The target was a gamma-glutamylcyclotransferase family protein from Salinisphaera shabanensis, or possibly one domain of it.

Target sequence: MHQVFVYGTLRPGGRNHHFMATATHLGAYTTPAAFTLLDTGPYPAALDEGKTALVGDVFTVDDDTFAALDRLEDYPVHYTRRKLATDYGDAWVYLWIAAQDPTWPVIDHGDWCRHMREHSDNS

Its site, formed mostly by loops and helices, faced an antibody Fv with heavy (HC) and light (LC) chains.

Starting design: VH: QVQLKQSGAELMKPGASVKISCKATGYNIILNPVEWVKQRPGHGLEWIGEIAPGVGQTNYNEKFKGKATLTADTSSNTAYMQLSSLTSEDSAVYYCARNGVFLRGRPQPAAMDFWGQGTSVTVSS VL: DIQLTQSPASLSASVGETVTITCRASGNTGGWWAWYQQKQGKSPQLLVYNANNLADGVPSRFSGSGSGTQYSLKINSLQPEDFGNYYCQHDYGMRVTFGGGTKLELK

Backbone model:
């Protein structure tokens, strides 16, 4: 079993949350203000630098789910991962390491799901 | 080997409701969202919405909120769409389709890789 | 509110010709692009996903390309079995939109 912290499309309400169908949701968590969150359009990219706290959720996943998440994130090419201390213990976080598009907006409040709701006409 | 088999054609009266089934074989529906698409005769494709059966999450096209209700029964590996308050505008072929999000390791939302055969709904005037 | 303008609405071409079908979005929001083929009386079939990747079993004479607000499906060296309808699709933030379709008729 692995713990993962998710801040983007894998969160409840996100486009890819179905990947978490067999996962156990441990709870919500907001990281220290140590990241930058970018809007790539269809998904966010968090940089392991900056002054933004990431709003997310922590799950336990089995080995099969964890392998699927690595494929989804194109690990280790587009995203890398590292351990992050959380209220639920250490959890993996996926962090963007590929080339950046300078036109990607910064999400200053750190909450991808809120950001997507604010873009939606149907929110 | 993945197949989606839909329930048969329906002839309905205005004001009635209809429930279309979409039974999956060759995979477990908890793994992928199921998409629903409308096609009127001589018209294009129109997205209705999706359901992620493993987590119970639904997303609807605004046009179909209140018209369509998406559900699933994971024990029978079957997704359902109910259409309510039928009018002649609801006469169409309706498809279910699997969202194949693991096409080459990147998220590909609404990349519908397997489709059901379609269910014709005809609403009499 | 992303609107897709797919062109041409219909197209006639001969076997061996190369054709291009174009889809343009009303705004550049990123997202994912796909192309589908629907032959008369059949369900749609996925041709291209994520703008430029061929689905399994799709012949290499099909290709997708594009950036920003404009994406295209190119069919090199048309074959008789390529006749039918083609649809583009855009997905951004749980909003899926199809283009109006292109009827490809083989002369």
């Amino acid at each position: 079993m692995h713990q993962v912290f998710v801040y983007g499309t894998l969160r409840p309400g996100g486009r890819n949350h179905h990947f978490m169908a067999t996962a156990t949701h441990l709870g919500a968590y907001t990281t220290p203000a140590a990241f930058t969150l970018l809007d790539t359009g269809p998904y966010p990219a968090a940089l392991d630098e900056g002054k933004t706290a990431l709003v997310g959720d922590v799950f336990t996943v089995d080995d099969d789910t964890f392998a699927a998440l690595d494929r989804l994130e194109d690990y280790p090419v587009h995203y890398t991962r590292r351990k992050l201390a959380t209220d639920y213990g250490d959890a993996w976080v996926y962090l963007w390491i590929a080339a950046q598009d300078p036109t990607w907006p910064v999400i200053d409040h750190g909450d991808w799901c809120r950001h997507m709701r604010e873009h939606s006409d149907n929110s | 080997q993945v197949q989606l088999k839909q329930s048969g054609a329906e002839l309905m009266k205005p004001g009635a409701s209809v429930k279309i089934s979409c039974k999956a074989t060759g995979y477990n529906i908890i793994l992928n969202p199921v998409e629903w698409v409308k096609q009127r005769p001589g018209h294009g494709l129109e997205w209705i919405g999706e359901i992620a059966p493993g987590v119970g999450q639904t997303n609807y096209n605004e046009k179909f909120k209140g018209k369509a209700t998406l559900t699933a029964d994971t024990s029978s590996n079957t997704a359902y769409m109910q259409l309510s308050s039928l009018t002649s505008e609801d006469s169409a072929v309706y498809y279910c389709a699997r969202n194949g999000v693991f096409l080459r390791g990147r998220p590909q939302p609404a990349a519908m890789d397997f489709w059901g055969q379609g269910t014709s709904v005809t609403v009499s005037s | 509110d992303i609107q897709l303008t797919q062109s041409p609405a219909s197209l006639s071409a001969s076997v061996g010709e190369t054709v291009t079908i174009t889809c343009r979005a009303s705004g550049n929001t990123g997202g994912w692009w796909a192309w589908y083929q629907q032959k008369q009386g059949k369900s749609p079939q996925l041709l291209v996903y994520n703008a430029n990747n061929l689905a399994d079993g799709v012949p290499s004479r099909f290709s997708g390309s594009g950036s920003g607000t404009q994406y295209s499906l190119k069919i090199n060296s048309l074959q008789p079995e390529d006749f039918g309808n083609y649809y583009c699709q855009h997905d951004y933030g749980m909003r899926v939109t199809f283009g109006g379709g292109t009827k490809l008729e083989l002369k």

Numbering is sequential along each chain, and residues without an HC or LC label belong to the target. All structures and outcomes were computed predictions, not measurements.

At the start, target Arg15 formed salt bridges with HC Glu35, HC Glu50 and LC Asp91. The heavy chain also covered Gly13, His17, His18, Phe19 and Ala21, while the light chain reached Gly41, Pro42, Tyr43 and Met116. Each variant was made from the best design so far, the incumbent, and compared with it.

With HC F102Y and HC G105Q, affinity was predicted to fall sharply. HC Phe102 and HC Gly105, in CDR-H3, had only grazed Leu72, the glycine also skimming Asp74. The variant could not be placed reliably, and such light contacts did not explain why. Both mutations were dropped.

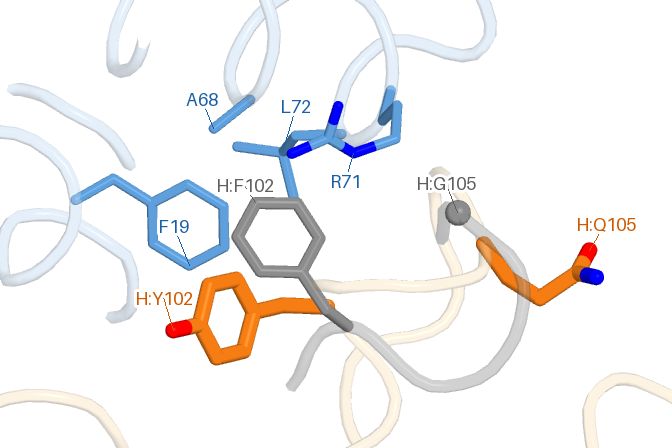
HC F102Y and HC G105Q near Phe19, Ala68, Arg71 and Leu72, with old side chains gray, new ones orange and target residues blue. Dashes in these pictures mark polar contacts in a single prediction; a bond that most other predictions lack is treated as absent in the text.

HC P109H with LC M94N appeared to improve predicted binding. HC Pro109 had lacked a stable partner, whereas the histidine lay against Asn16 and hydrogen-bonded to it. LC Met94 had rested on Gly14 and Arg15, while the asparagine only brushed Arg15 and Met116. The pose shifted, and HC Glu35 lost its salt bridge. The new hydrogen bond may have outweighed these losses, though neither mutation was tested alone. This variant became the incumbent.

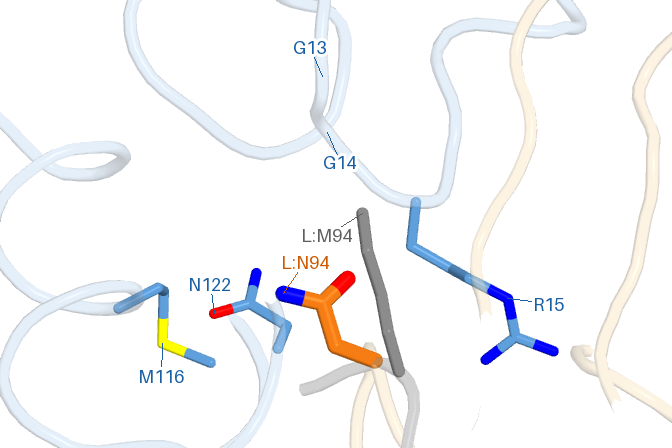
LC M94N beside Gly13, Gly14, Arg15 and Met116.

Taken together, HC F102L and LC Y92V appeared to strongly disfavor modelled binding. In the incumbent, HC Phe102 sat against Phe19, Ala68 and Arg71, and LC Tyr92 against Gly41. Smaller aliphatic side chains may have failed to replace these broad rings, but no trustworthy pose emerged. The incumbent stood.

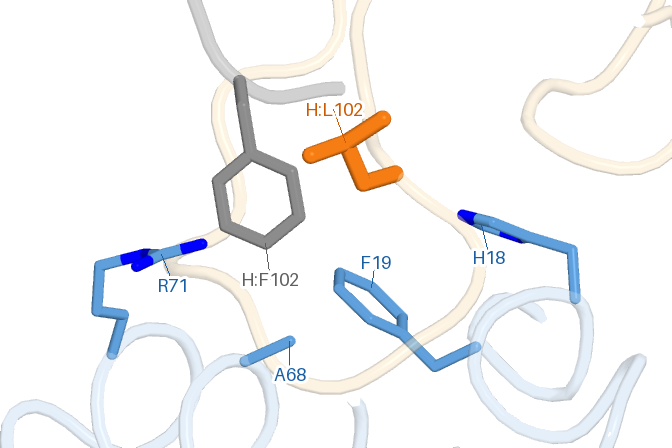
HC F102L overlaid on the earlier pose, near His18, Phe19, Ala68 and Arg71.

The predicted binding verdict on HC E35T, HC V55I, LC Y92R and LC G93N was much worse, and all were discarded. HC Glu35 had grazed Arg15, HC Val55 had covered His17 and Ala21, and LC Tyr92 had covered Gly41. The backbone of LC Gly93 had hydrogen-bonded to Arg15. Removing an acid and adding a base near that arginine may have been unfavorable, although the variant's placement was too uncertain to tell.

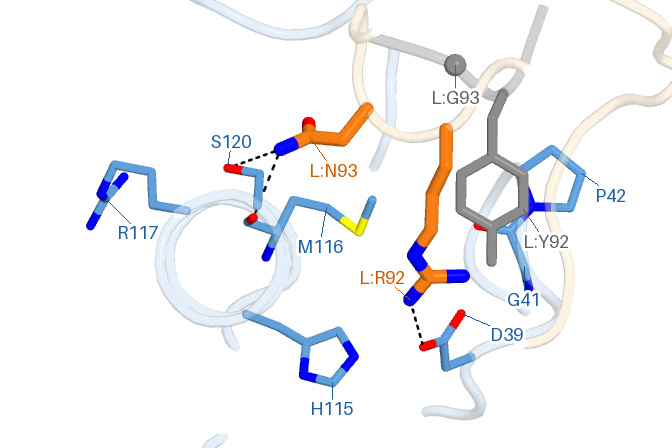
LC Y92R and LC G93N with Gly41, Pro42, Met116 and Ser120.

After HC Q57H and LC G93E, affinity was expected to drop steeply. HC Gln57 had hydrogen-bonded to the backbone of Gly13 and Gly14, which a shorter, stiffer histidine might not manage. Replacing LC Gly93 may have disturbed its backbone bond to Arg15, despite the complementary charge. No dependable pose was found, and neither mutation was kept.

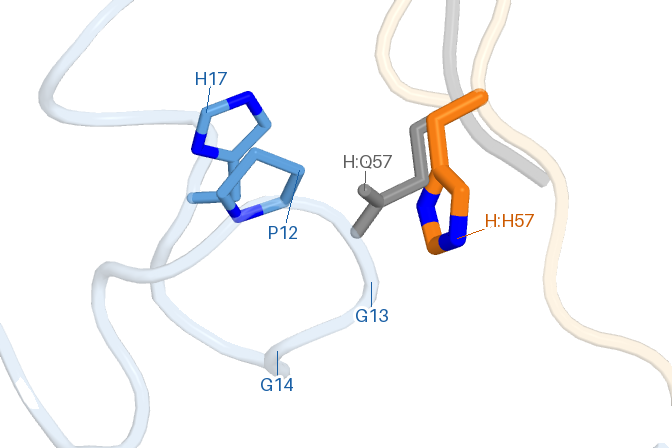
HC Q57H overlaid on the earlier pose, beside Pro12, Gly13, Gly14 and His17.

HC V55M, LC T29I, LC G31D and LC Y92L appeared to impair computed binding severely. The Fv adopted a different pose, in which HC Met55 left His17 and Ala21 for Arg11, Gly13, Gly14, Trp112 and Cys113. LC Asp31 formed a salt bridge with Arg71, LC Leu92 lost Gly41, and LC position 29 stayed out of contact. The new contacts apparently did not make up for the old arrangement, so the incumbent remained.

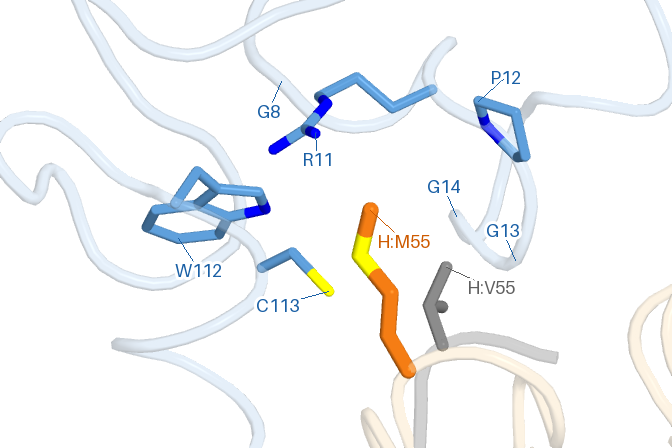
HC V55M near Arg11, Gly13, Gly14, Trp112 and Cys113, with the old binder overlaid on the new pose.

As a group, HC E50Q, HC G54I, HC P107L and LC R95Y were predicted to disfavor binding greatly, and were set aside. HC Glu50 had paired with Arg15 and HC Pro107 had leaned on Leu72, while HC Gly54 and LC Arg95 had skimmed Ala21 and Asp121, respectively. Neutral glutamine cannot form a salt bridge, a plausible cost, but there was no reliable pose to inspect.

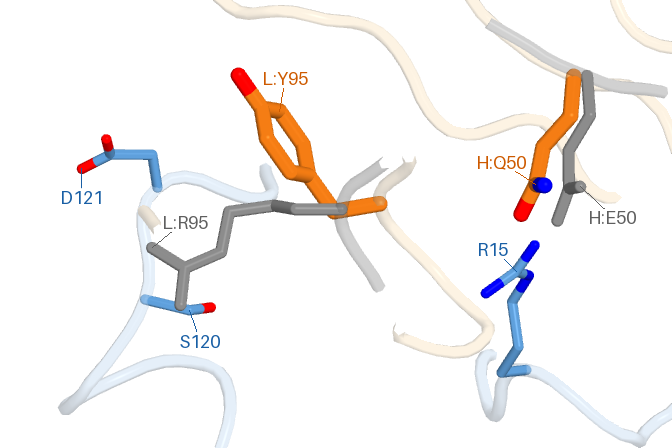
HC E50Q and LC R95Y overlaid on the earlier pose, with Arg15, Ser120 and Asp121.

For HC P33L, HC E50D, HC N99D and LC D91Y, the computed verdict was far weaker binding. HC Pro33 had rested on His18, and the other original residues had all touched Arg15, HC Asn99 only faintly. Shortening one salt-bridging acid and removing another probably cost more than a new aspartate could repay. The variant found no convincing placement and was dropped.

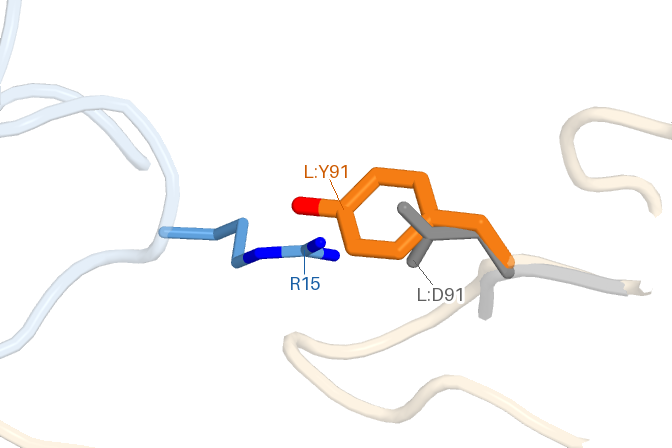
LC D91Y overlaid on the earlier pose, beside Arg15.

With HC E35K and HC V101N, affinity was predicted to stay about the same. HC Lys35 lost the glutamate's marginal contact with Arg15, and tolerance of this charge reversal suggested that the acid was dispensable here. HC Asn101 replaced the valine's nonpolar contact with His18 by a hydrogen bond, and also met Phe19. Elsewhere, HC Glu50 and HC His109 lost their close fit with Arg15 and Asn16. Gains and losses may have cancelled, and the incumbent was retained.

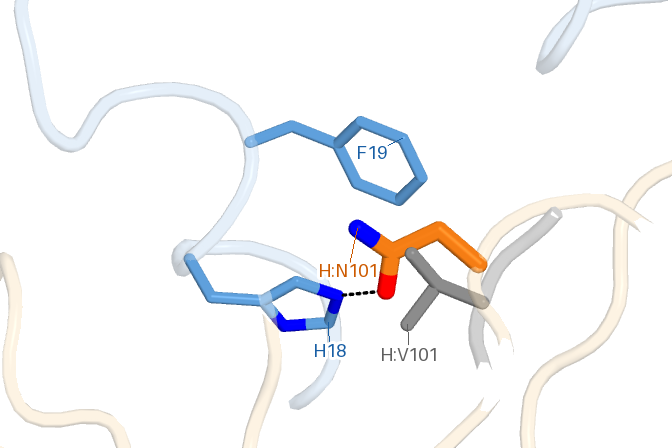
HC V101N beside His18 and Phe19.

HC N99D with HC V101T appeared to impair predicted binding. Despite its charge, HC Asp99 lost the asparagine's faint contact with Arg15. HC Thr101 moved from His18 to Phe19 without the hydrogen bond that asparagine had made there, perhaps leaving the loss uncompensated. Neither was carried forward.

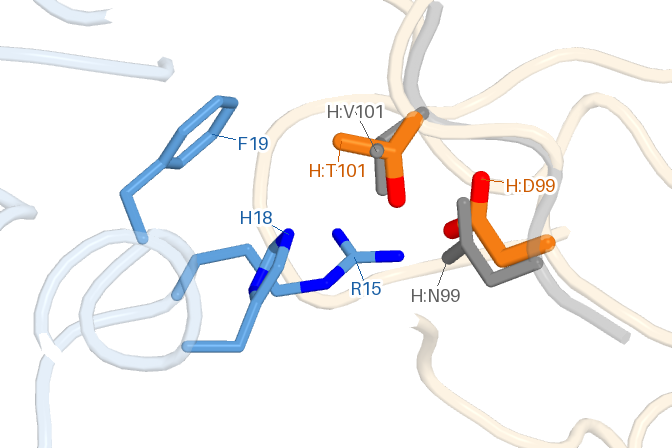
HC V101T and HC N99D with Arg15, His18 and Phe19.

Taken as a pair, LC G31A and LC G93S appeared to disfavor modelled binding. LC Ala31 lost a slight contact with Pro42, and LC Ser93 gave up the backbone bond to Arg15, merely brushing Met116. HC Glu50 and HC His109 again fitted less closely. Glycine may allow a CDR-L3 backbone shape that even serine disturbs. The incumbent held.

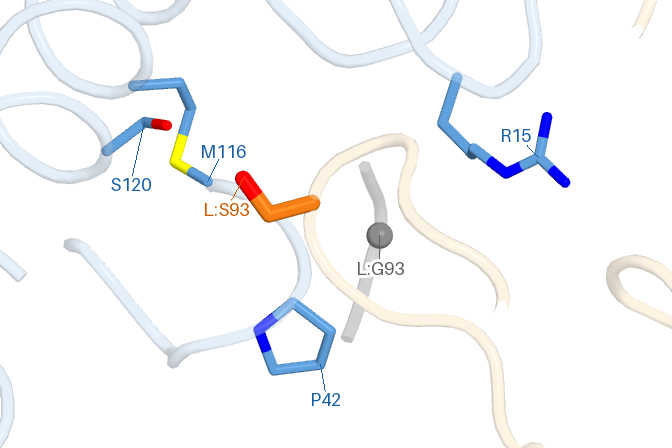
LC G93S with Arg15, Pro42, Met116 and Ser120.

The predicted binding verdict on HC N99V and LC T29I was worse. HC Val99 lost touch with Arg15, and LC position 29 again had no stable partner. As the pose shifted, HC Glu35 regained its salt bridge and HC Leu103 met Arg71 and Leu72, but HC Phe102 left Phe19 and Ala68. That hydrophobic contact may have been worth more than the gains. Both mutations were discarded.

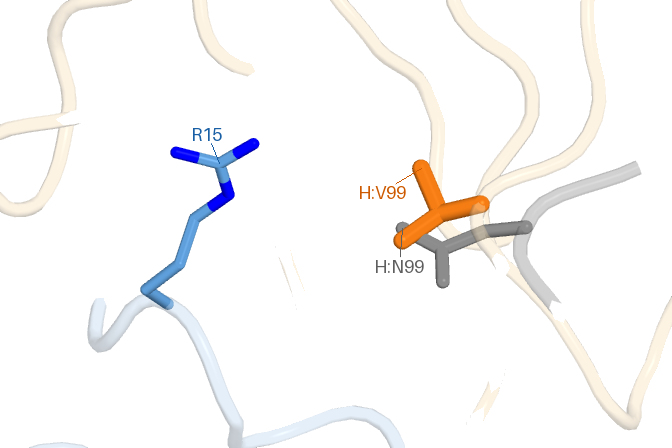
HC N99V near Arg15.

Following HC E35D, HC G54S, LC T29V and LC G93N, affinity was expected to decrease greatly. Among the replaced residues, only LC Gly93 had made more than a glancing contact, through its bond to Arg15. Its loss was again a reasonable suspect, though the mutations came together and the pose was unresolved. The incumbent stayed.

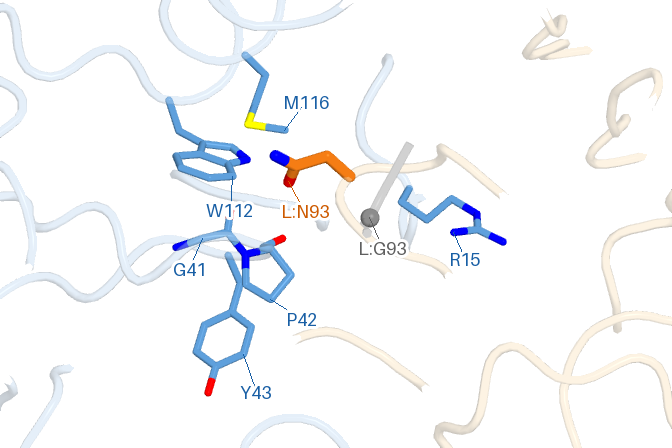
LC G93N overlaid on the earlier pose, near Arg15, Gly41, Pro42 and Met116.

HC G54N, HC Q57E, LC N94Y and LC R95T appeared to weaken computed binding drastically, leaving no credible pose. Of the original residues, HC Gln57 had been firmly engaged, at Gly13, Gly14 and His17, and the rest only lightly. Glutamate lacks glutamine's amide hydrogen-bond donor, which may have mattered against the target's backbone. None was kept.

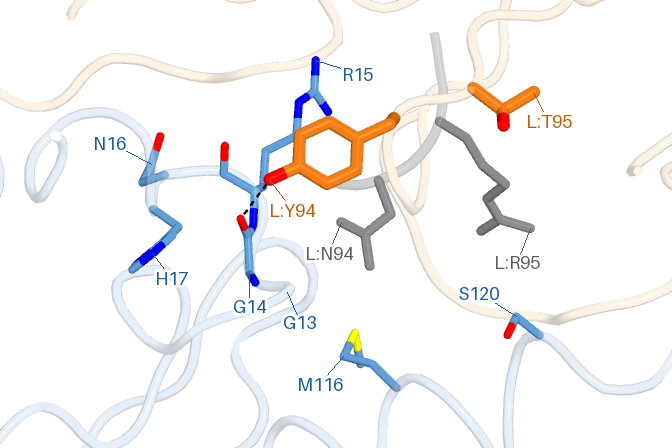
LC N94Y and LC R95T with Gly13, Gly14, Arg15, Met116 and Ser120.

Taken together, HC L31F and LC Y92F appeared to favor predicted binding. HC Leu31 had made no lasting contact, but the larger phenylalanine reached Thr22. LC Phe92 kept a ring near Gly41 and Pro42, though it touched them only lightly, and HC His109 no longer lay snugly against Asn16. Wider coverage by CDR-H1 may have supplied the gain. This variant became the incumbent.

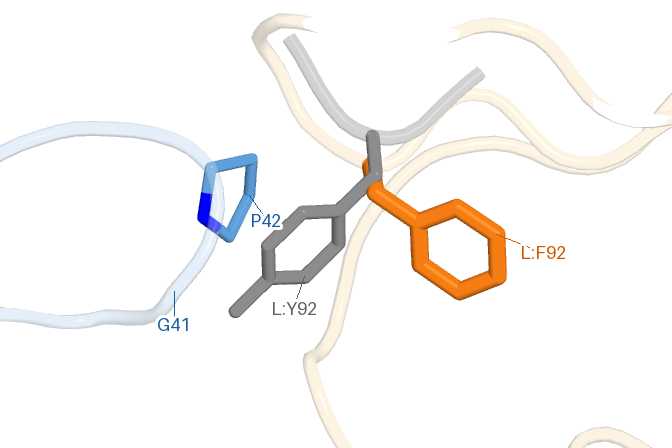
LC Y92F beside Gly41 and Pro42.

For HC N99F, HC R106P, HC M112I and LC F92Y, the computed verdict was improved binding. HC Asn99 had by now lost contact, whereas phenylalanine lay against Arg15. An aromatic face suits arginine's flat, charged group, and may have offered what aspartate and valine could not. The restored LC Tyr92 met Met116 and His119. HC Ile30 and HC Phe31 settled onto Ala21, and the backbone of HC Phe31 hydrogen-bonded to His18, while HC Glu50 fitted Arg15 less closely but kept its salt bridge. HC positions 106 and 112 had no stable contacts before or after, so any contribution was presumably indirect. All were kept, with the credit shared.

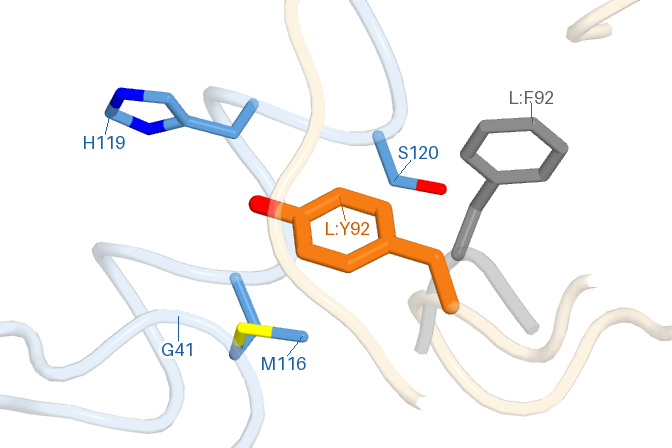
LC F92Y near Gly41, Met116, His119 and Ser120, with the old binder overlaid on the new pose.

This last variant was the best overall, predicted to bind far better than the start through a confidently modelled interface. It carried HC L31F, HC N99F, HC R106P, HC P109H, HC M112I and LC M94N.

Final design: VH: QVQLKQSGAELMKPGASVKISCKATGYNIIFNPVEWVKQRPGHGLEWIGEIAPGVGQTNYNEKFKGKATLTADTSSNTAYMQLSSLTSEDSAVYYCARFGVFLRGPPQHAAIDFWGQGTSVTVSS VL: DIQLTQSPASLSASVGETVTITCRASGNTGGWWAWYQQKQGKSPQLLVYNANNLADGVPSRFSGSGSGTQYSLKINSLQPEDFGNYYCQHDYGNRVTFGGGTKLELK

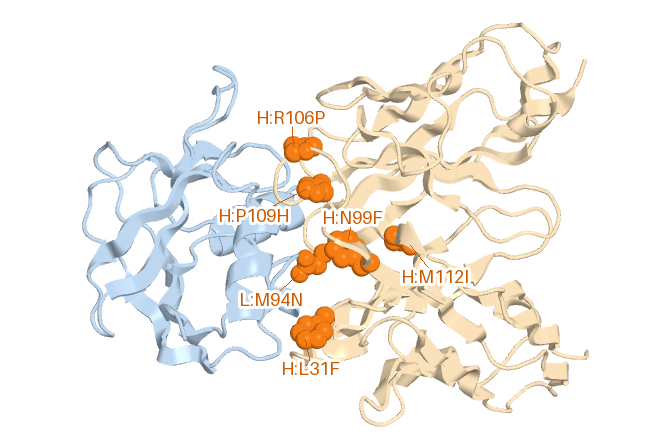
The final complex, with the target pale blue, the binder pale orange and side chains that differ from the start as orange spheres.

The predictions favored surrounding Arg15 with acids, particularly HC Glu50 and LC Asp91, and with aromatic rings, HC Phe99 and LC Trp32. They favored nonpolar cover from His17 to Thr22, supplied by HC Ile30, HC Phe31, HC Pro33, HC Val55 and HC Val101, although asparagine seemed tolerable at the last. HC Phe102 spanned Phe19 and the helix bearing Ala68 and Leu72, and LC position 92 was best left aromatic.

Amides suited the polar patches: HC Gln57 and LC Asn94 bonded to the backbone of Gly13, and HC Gln108 to Thr9, Asn16 and Glu73, next to HC Pro107 lying against Tyr43 and Tyr79. HC His109 was no longer among the main contacts.

The predictions disfavored variants that replaced LC Gly93 or HC Gln57, altered HC Glu50, LC Asp91 or HC Phe102, or removed the ring at LC position 92. Because every mutation was tried alongside others, each of these preferences remains an inference.